Substitutions in a nanobody modelled against a Clostridium DUF1858 domain-containing protein

Target, a DUF1858 domain-containing protein from Clostridium: MKNILDMNKTIYDLCKENFTLRERLKNIGFEDIANDKMLNTVGRIMTIPKGAKIKGYDINEVKEKLIKEGYYIV

Starting nanobody binder, numbered sequentially along the chain: QVQLVESGGGLVQAGGSLRLSCVVSGSVGRVIAMGWYRQAPGKQRELVAAIKSDDEKIYVDSVKGRFTISKDNAKKTVYLQMNSLKPEDTADYFCNLIYLDGPLKDVWGQGTQVTVSS

Modelled complex:
Amino acid sequence: MKNILDMNKTIYDLCKENFTLRERLKNIGFEDIANDKMLNTVGRIMTIPKGAKIKGYDINEVKEKLIKEGYYIV
Amino acid sequence: QVQLVESGGGLVQAGGSLRLSCVVSGSVGRVIAMGWYRQAPGKQRELVAAIKSDDEKIYVDSVKGRFTISKDNAKKTVYLQMNSLKPEDTADYFCNLIYLDGPLKDVWGQGTQVTVSS
């Protein structure tokens, strides 16, 4: 079964739909969003592309890391 | 050291209007967004509306067309204009500020009660 990540969805919604995603996001540099406290605020208004931009990450590198971990990006 | 103070809550009849204000005091890093959340008795605190630093606005479906978020940067204040209020809008309303200070951080206000009677 593929784990589908729609880049237009909020990080909150993606983590709700993909229970392992929170830990994967922490490992690739989104720990300040993908935690219990901040997911409920930052995560509800932030997408992965926008979060990457704010943090100074290359979105293509972020997507590649997620694809390597078994996610399908849409 | 950053503090948020909400005001403007109260008792109002269904169909009425209220305007909430949230004033930011103290020093804060780079502001990412401000928003309003609400918590009804026995329920989880949930997003109502947010305004990002680039003026992008976000509303949950249940308030679209009835609530308007806005800000006044000179006064360091965010507003929530609530029109066509319904009993279902009854809740404690909390202001939240998201900012970048190394990691992303947030801070909450103490809340202001909105009660909508039928």

All structures and effects described here come from computational prediction, and none has been measured in the laboratory.

1. A33V and D106R are made in the starting design, the initial incumbent. Binder Ala33 (CDR1) grazes target Ile45, while Asp106 (CDR3) forms a salt bridge with target Lys37, lies against Met38 and hydrogen-bonds to Thr41. The variant is predicted to bind far less avidly than the incumbent. No reliable binding geometry emerges. Arginine may be repelled by target Lys37, although the valine could also contribute.

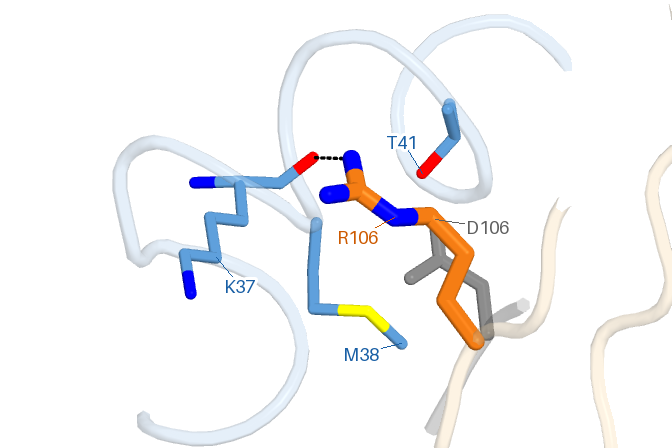
D106R near target Lys37, Met38 and Thr41, with the old side chain gray, the new one orange and target residues blue. Throughout, dashed lines are the polar contacts of just the one model drawn; some don't hold up in repeat predictions, and the text doesn't count them.

2. A50L and D106Q alter binder Ala50 (CDR2), which brushes target Ile45, and the salt-bridging Asp106. From the model, it seems that this variant binds less strongly than the incumbent. Gln106 retains target Met38 and Thr41 but trades the salt bridge for a hydrogen bond to the Lys37 backbone. Leu50 meets target Ile45, while binder Lys52 loses its hydrogen bond to that residue's backbone and binder Ile58 loses contact, suggesting crowding.

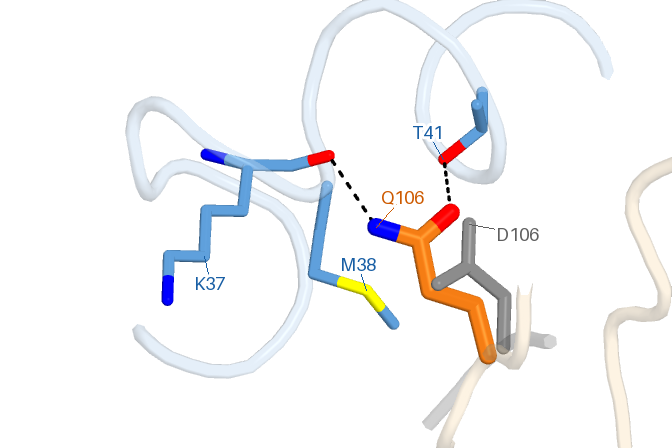
D106Q with target Lys37, Met38 and Thr41.

3. Consider I98V with D106N, which shortens a CDR3 side chain resting on target Thr41, Val42 and Ile45 and neutralizes binder Asp106. Predicted affinity is lowered relative to the incumbent. Val98 reaches only target Val42, Asn106 keeps only the hydrogen bond to target Thr41, and binder Asn96 loses its contact there. The thinner interface may explain the decline, but neither substitution is isolated.

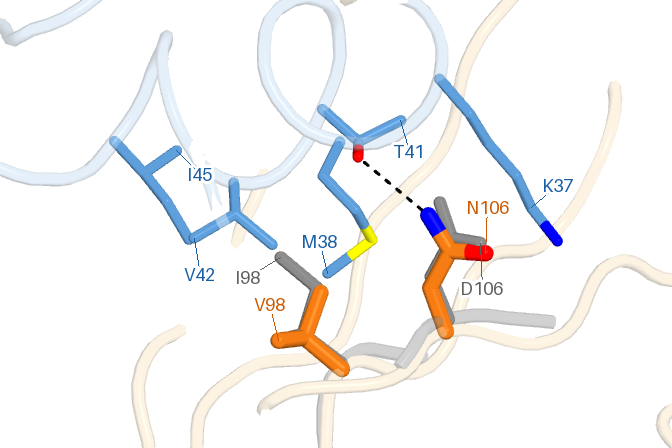
D106N and I98V with target Lys37, Met38, Thr41, Val42 and Ile45.

4. I58F replaces a CDR2 isoleucine that leans on target Ile45. The variant is expected to bind about as well as the incumbent, which is retained. Phe58 makes no lasting contact with the target, so the original contact appears dispensable.

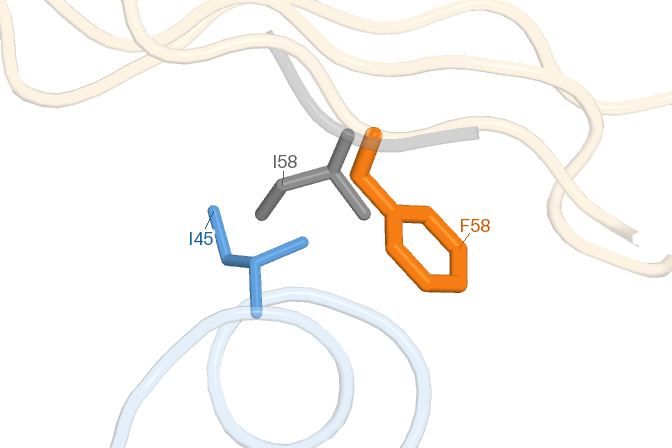
I58F beside target Ile45.

5. N96F places an aromatic ring at binder Asn96, which sits at the base of CDR3 against target Thr41. The prediction suggests that this variant binds far less strongly than the incumbent. The model finds no dependable arrangement of the complex, possibly because the ring is too large for the space beside the target helix.

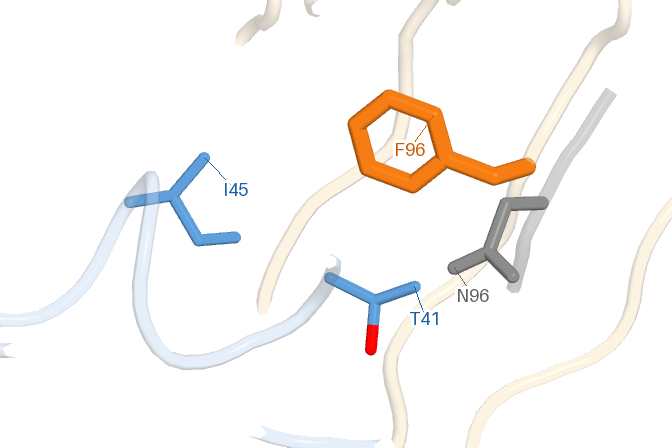
N96F with target Thr41 and Ile45.

6. N96K gives the same neighbour of target Thr41 a flexible, positively charged side chain. Relative to the incumbent, computed affinity is greatly lowered. Again the complex cannot be placed with confidence. Lysine and phenylalanine differ in chemistry but are both larger than asparagine, which points to limited room.

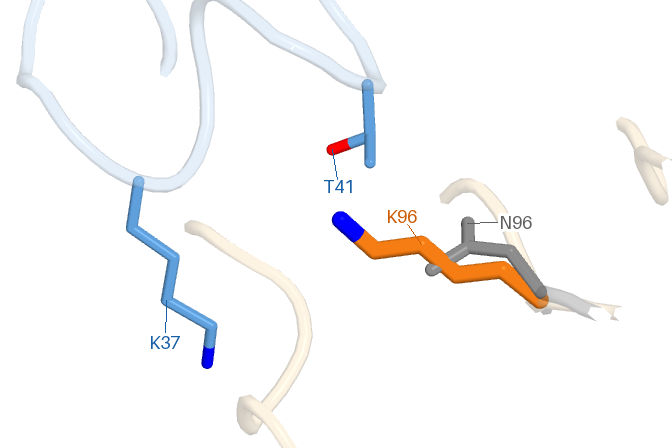
N96K laid onto the earlier design's pose, with target Lys37 and Thr41.

7. S53D and P103K change binder Ser53 (CDR2), which has no persistent target contact, and Pro103 (CDR3), which touches target Asp32. The variant is predicted to bind more avidly and becomes the incumbent. Asp53 stays clear of the target, and Lys103 touches Asp32 without a salt bridge. The contacts do not explain the gain or assign it to either substitution.

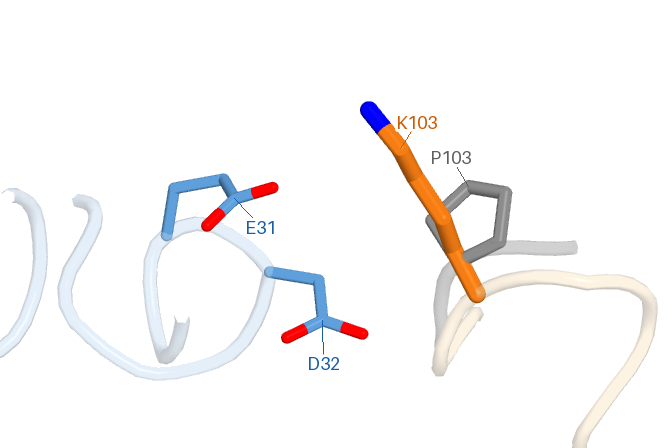
P103K with target Glu31 and Asp32.

8. I98F and D106E enlarge binder Ile98, which covers target Thr41, Val42 and Ile45, and Asp106, which engages target Lys37, Met38 and Thr41. In the model, this variant seems to bind less strongly than the incumbent. Phe98 keeps the same partners, but Glu106 loses the salt bridge despite retaining the charge. Binder Asp53 pairs with target Lys50, contacts around target Ile45 rearrange, and binder Asn96 leaves target Thr41. The added bulk may disturb a close fit.

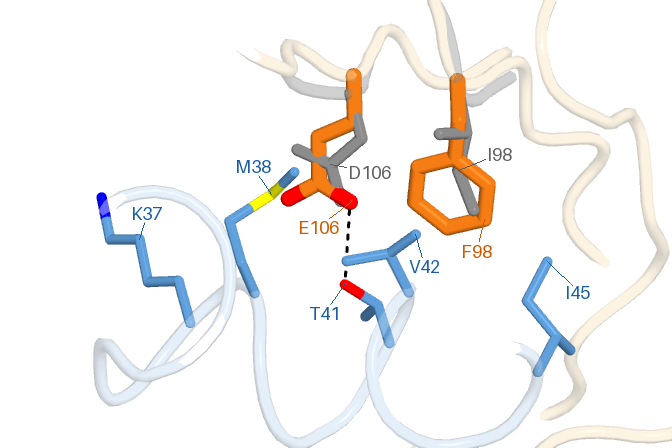
I98F and D106E with target Lys37, Met38, Thr41, Val42 and Ile45.

9. Consider G29P with L100F. Binder Gly29 (CDR1) has no regular target partner, and Leu100 (CDR3) rests on target Ile54. Predicted affinity is raised, and both substitutions enter the incumbent. Phe100 spans target Ile54 and Lys55, while Pro29 stays off the interface. Binder Leu104 gains target Val42 but stops packing against Asp32, and binder Ile98 leaves target Thr41. Broader coverage by the ring is a plausible cause, as is stiffening of CDR1 by proline.

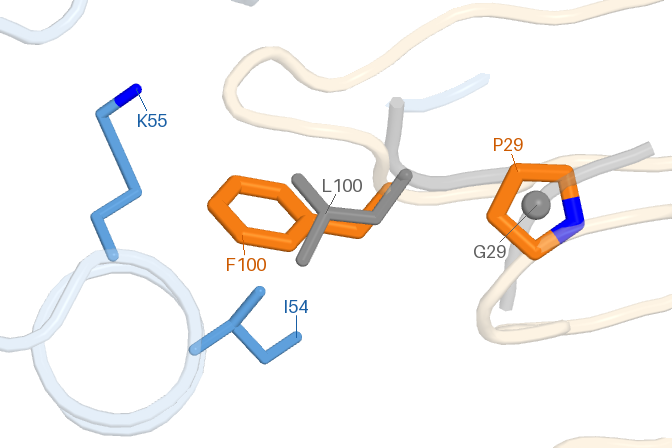
L100F and G29P with target Ile54 and Lys55.

10. L104S replaces a CDR3 leucine that contacts target Ile33 and Val42 and hydrogen-bonds through its backbone to Asp32. The variant is expected to bind far less avidly than the incumbent. Ser104 keeps the backbone bond and adds another hydrogen bond to target Asp32, but it loses Ile33, and the salt bridge from binder Asp106 disappears. A new polar bond apparently cannot make up for leaving a hydrophobic patch poorly covered.

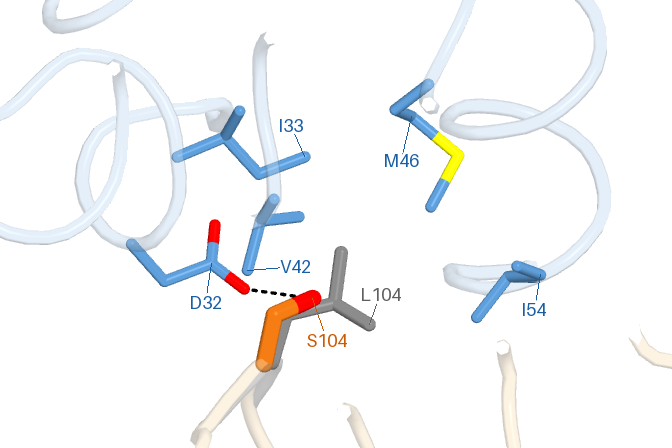
L104S with target Asp32, Ile33, Val42, Met46 and Ile54.

11. N96S and D106T change binder Asn96, now only grazing target Thr41, and Asp106, still bound to target Lys37, Met38 and Thr41. The prediction suggests that this variant binds about as strongly as the incumbent, which stays. Ser96 is out of contact, and Thr106 only skims target Met38, Thr41 and Val42. New hydrogen bonds, from binder Arg30 to the target Ile54 backbone and from the binder Arg45 backbone to target Asn40, may compensate. The Asp106 salt bridge thus appears replaceable in this setting.

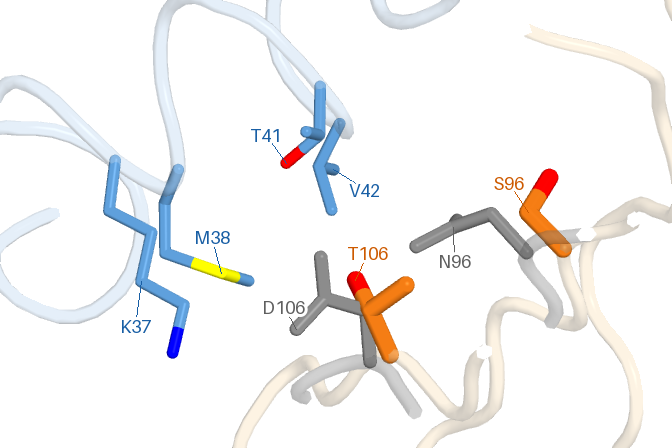
D106T and N96S with target Lys37, Met38, Thr41 and Val42.

12. L104F puts an aromatic ring where the binder's leucine meets target Ile33 and Val42. Computed affinity is raised, and this variant becomes the incumbent. Phe104 preserves the backbone bond to target Asp32 and contacts Asp32, Ile33, Val42, Met46, Ile54 and Lys55. Binder Ile98 regains target Thr41 and the binder Arg45 backbone bonds to target Asn40, although binder Ile32 leaves target Ile54. The ring probably fills a hydrophobic pocket that leucine only partly occupies.

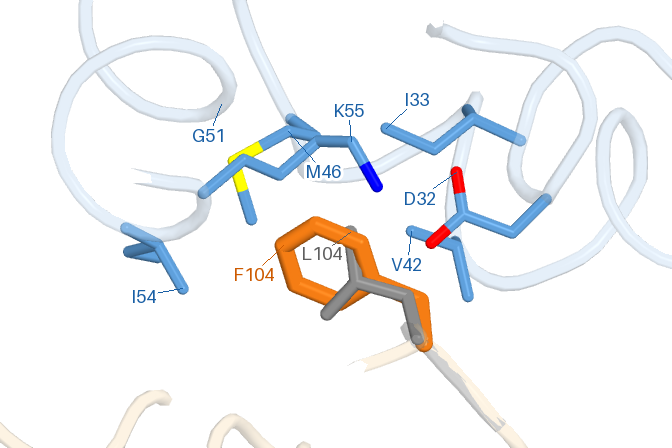
L104F with target Asp32, Ile33, Val42, Met46, Gly51, Ile54 and Lys55.

13. A33G and I98V trim binder Ala33, now against target Ile45, and Ile98, which lies over target Thr41, Val42 and Ile45. The variant is predicted to bind about as well as the incumbent and is not adopted. Gly33 only brushes target Ile45, but Val98 keeps the isoleucine's partners, unlike in round 3. Binder Lys52 loses its hydrogen bond, while binder Tyr37 bonds to the target Asn40 backbone and Asp53 pairs with target Lys50. Valine seems adequate when the surrounding packing holds.

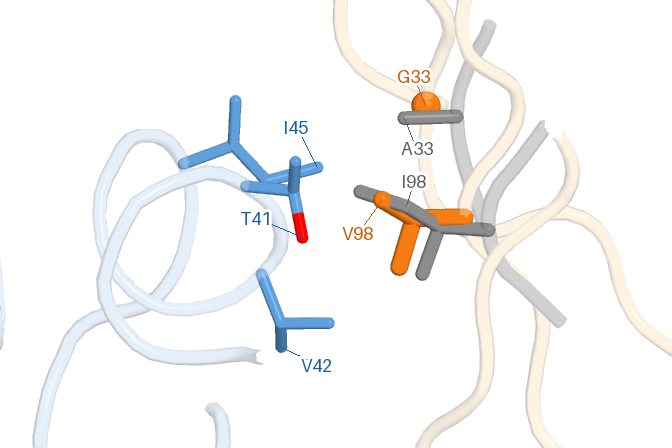
I98V and A33G with target Thr41, Val42 and Ile45.

14. N96F is made again, in an incumbent whose Asn96 lies against target Thr41. The modelled variant seems to bind far less strongly. A complex is obtained this time, but Phe96 has no stable target contact. Binder Tyr37 gains target Asn40 and Arg44, while the binder Arg45 backbone loses Asn40. The ring may force the framework to shift, consistent with a shortage of room.

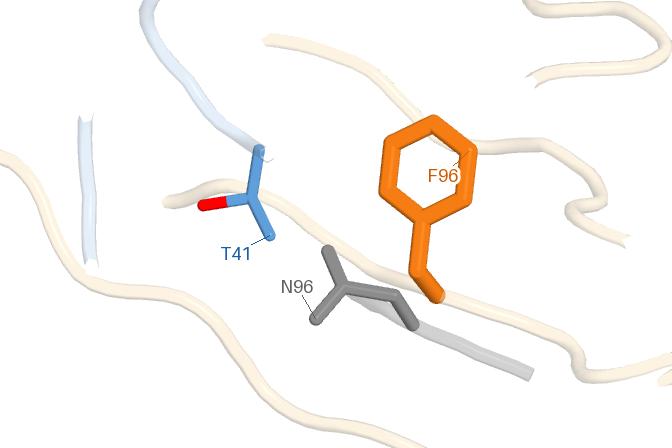
N96F beside target Thr41.

15. Consider E56M with F104L. Binder Glu56 (CDR2) is by now in marginal contact with target Lys50, and Phe104 occupies the hydrophobic pocket. Predicted affinity is lowered relative to the incumbent. Met56 makes no sustained contact, and Leu104 keeps target Ile33, Val42 and Met46 but falls short of Ile54 and Lys55. Since this reverses round 12, losing the ring is the likelier cause, though E56M is not tested alone.

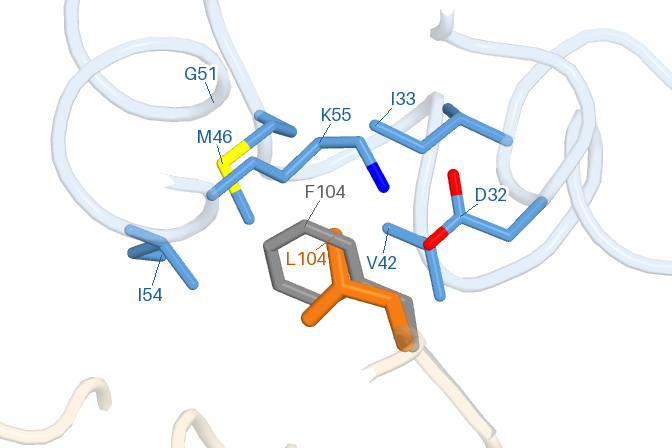
F104L with target Asp32, Ile33, Val42, Met46, Gly51, Ile54 and Lys55.

16. E56Y and N96R replace binder Glu56, at the fringe of target Lys50, and Asn96, against target Thr41. The variant is expected to bind far less avidly than the incumbent. Tyr56 finds no steady partner. Arg96 hydrogen-bonds to target Thr41, but binder Arg45, Leu47 and Ile98 lose target Asn40, Arg44 and Thr41, respectively. Another large residue at position 96 may be prying the surfaces apart, although the tyrosine's share is unknown.

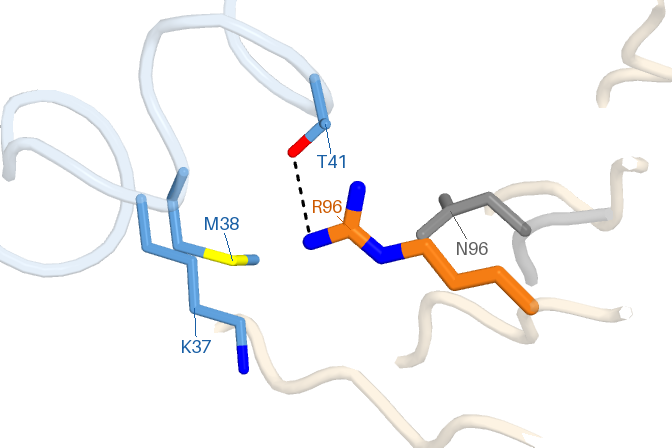
N96R with target Lys37, Met38 and Thr41.

17. F100E exchanges the binder ring lying across target Ile54 and Lys55 for an acidic side chain. The prediction suggests that this variant binds less strongly than the incumbent. Glu100 still touches target Ile54 but loses Lys55 and forms no salt bridge. This surface seems to favor nonpolar coverage over a complementary charge.

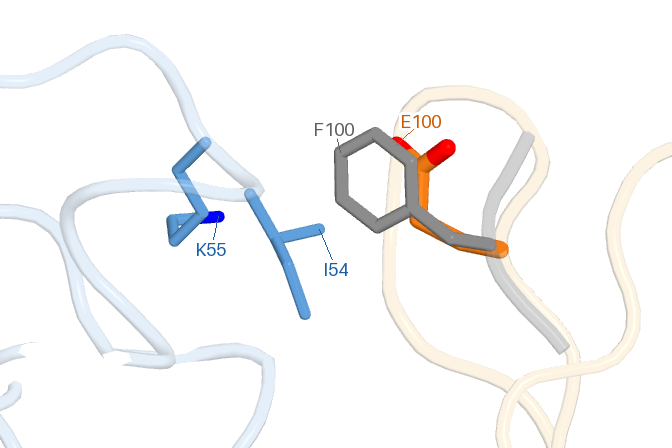
F100E with target Ile54 and Lys55.

18. K103Y replaces the binder lysine that touches target Asp32. Computed affinity is neither raised nor lowered, and the incumbent stands. Tyr103 makes the same contact, and binder Ile32 returns to target Ile54. A positive charge therefore seems unnecessary at position 103.

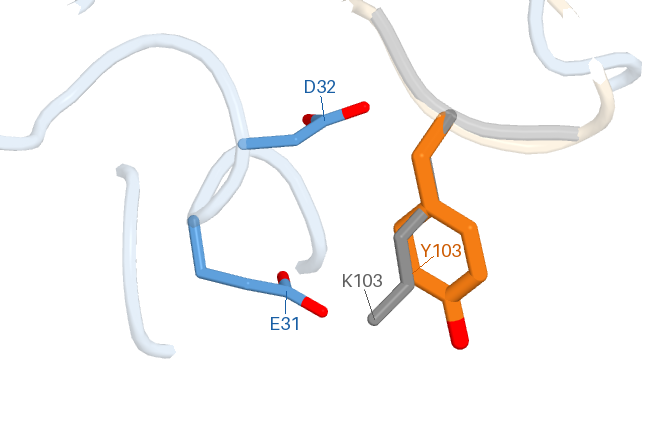
K103Y with target Glu31 and Asp32.

19. F100L and F104W alter both binder phenylalanines in CDR3, one over target Ile54 and Lys55 and the other in the adjoining pocket. The variant is predicted to bind far less avidly than the incumbent. Leu100 only grazes target Ile54. Trp104 keeps most pocket contacts and reaches target Gly51, but binder Asp106 loses target Met38 and Arg45 loses target Asn40. Tryptophan may overfill the pocket, but its effect cannot be separated from the reduced coverage at position 100.

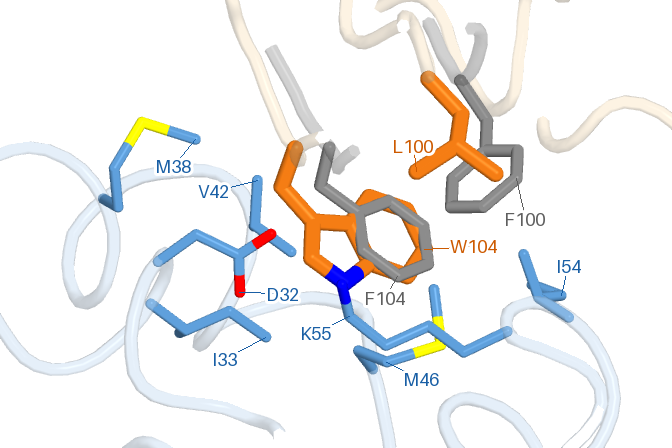
F104W and F100L with target Asp32, Ile33, Met38, Val42, Met46, Ile54 and Lys55.

The best design overall is the round 12 incumbent, carrying G29P, S53D, L100F, P103K and L104F. Its interface is modelled with confidence, and it is predicted to bind far more strongly than the starting design.

Final nanobody: QVQLVESGGGLVQAGGSLRLSCVVSGSVPRVIAMGWYRQAPGKQRELVAAIKDDDEKIYVDSVKGRFTISKDNAKKTVYLQMNSLKPEDTADYFCNLIYFDGKFKDVWGQGTQVTVSS

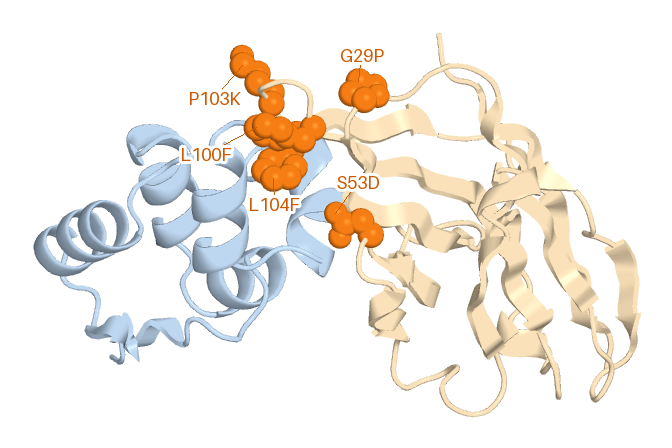
The final complex, with the target pale blue, the binder pale orange and side chains that differ from the start shown as orange spheres.

The predictions favor a binder that covers this target's hydrophobic surface with CDR3. Position 104 has the clearest preference: phenylalanine, nestled among target Ile33, Val42, Met46, Ile54 and Lys55, with its backbone bonded to Asp32. Position 100 favors a broad nonpolar side chain over target Ile54 and Lys55, and position 98 suits isoleucine, or in some settings valine, over target Thr41, Val42 and Ile45. Binder Tyr37, Arg45, Leu47 and Trp108 support these from the framework, along target Asn40, Thr41 and Arg44.

Beside target Thr41, the predictions favor compact polar residues: Asn96 and Asp106, with serine and threonine tolerated as a pair. The final Asp106 keeps its hydrogen bond to target Thr41 without the Lys37 salt bridge. Positions 58 and 103 appear more permissive. The models argue against phenylalanine, lysine or arginine at 96, serine at 104 and glutamate at 100. Tryptophan at 104 and arginine, glutamine, asparagine or glutamate at 106 also warrant caution, though each is seen only alongside another substitution.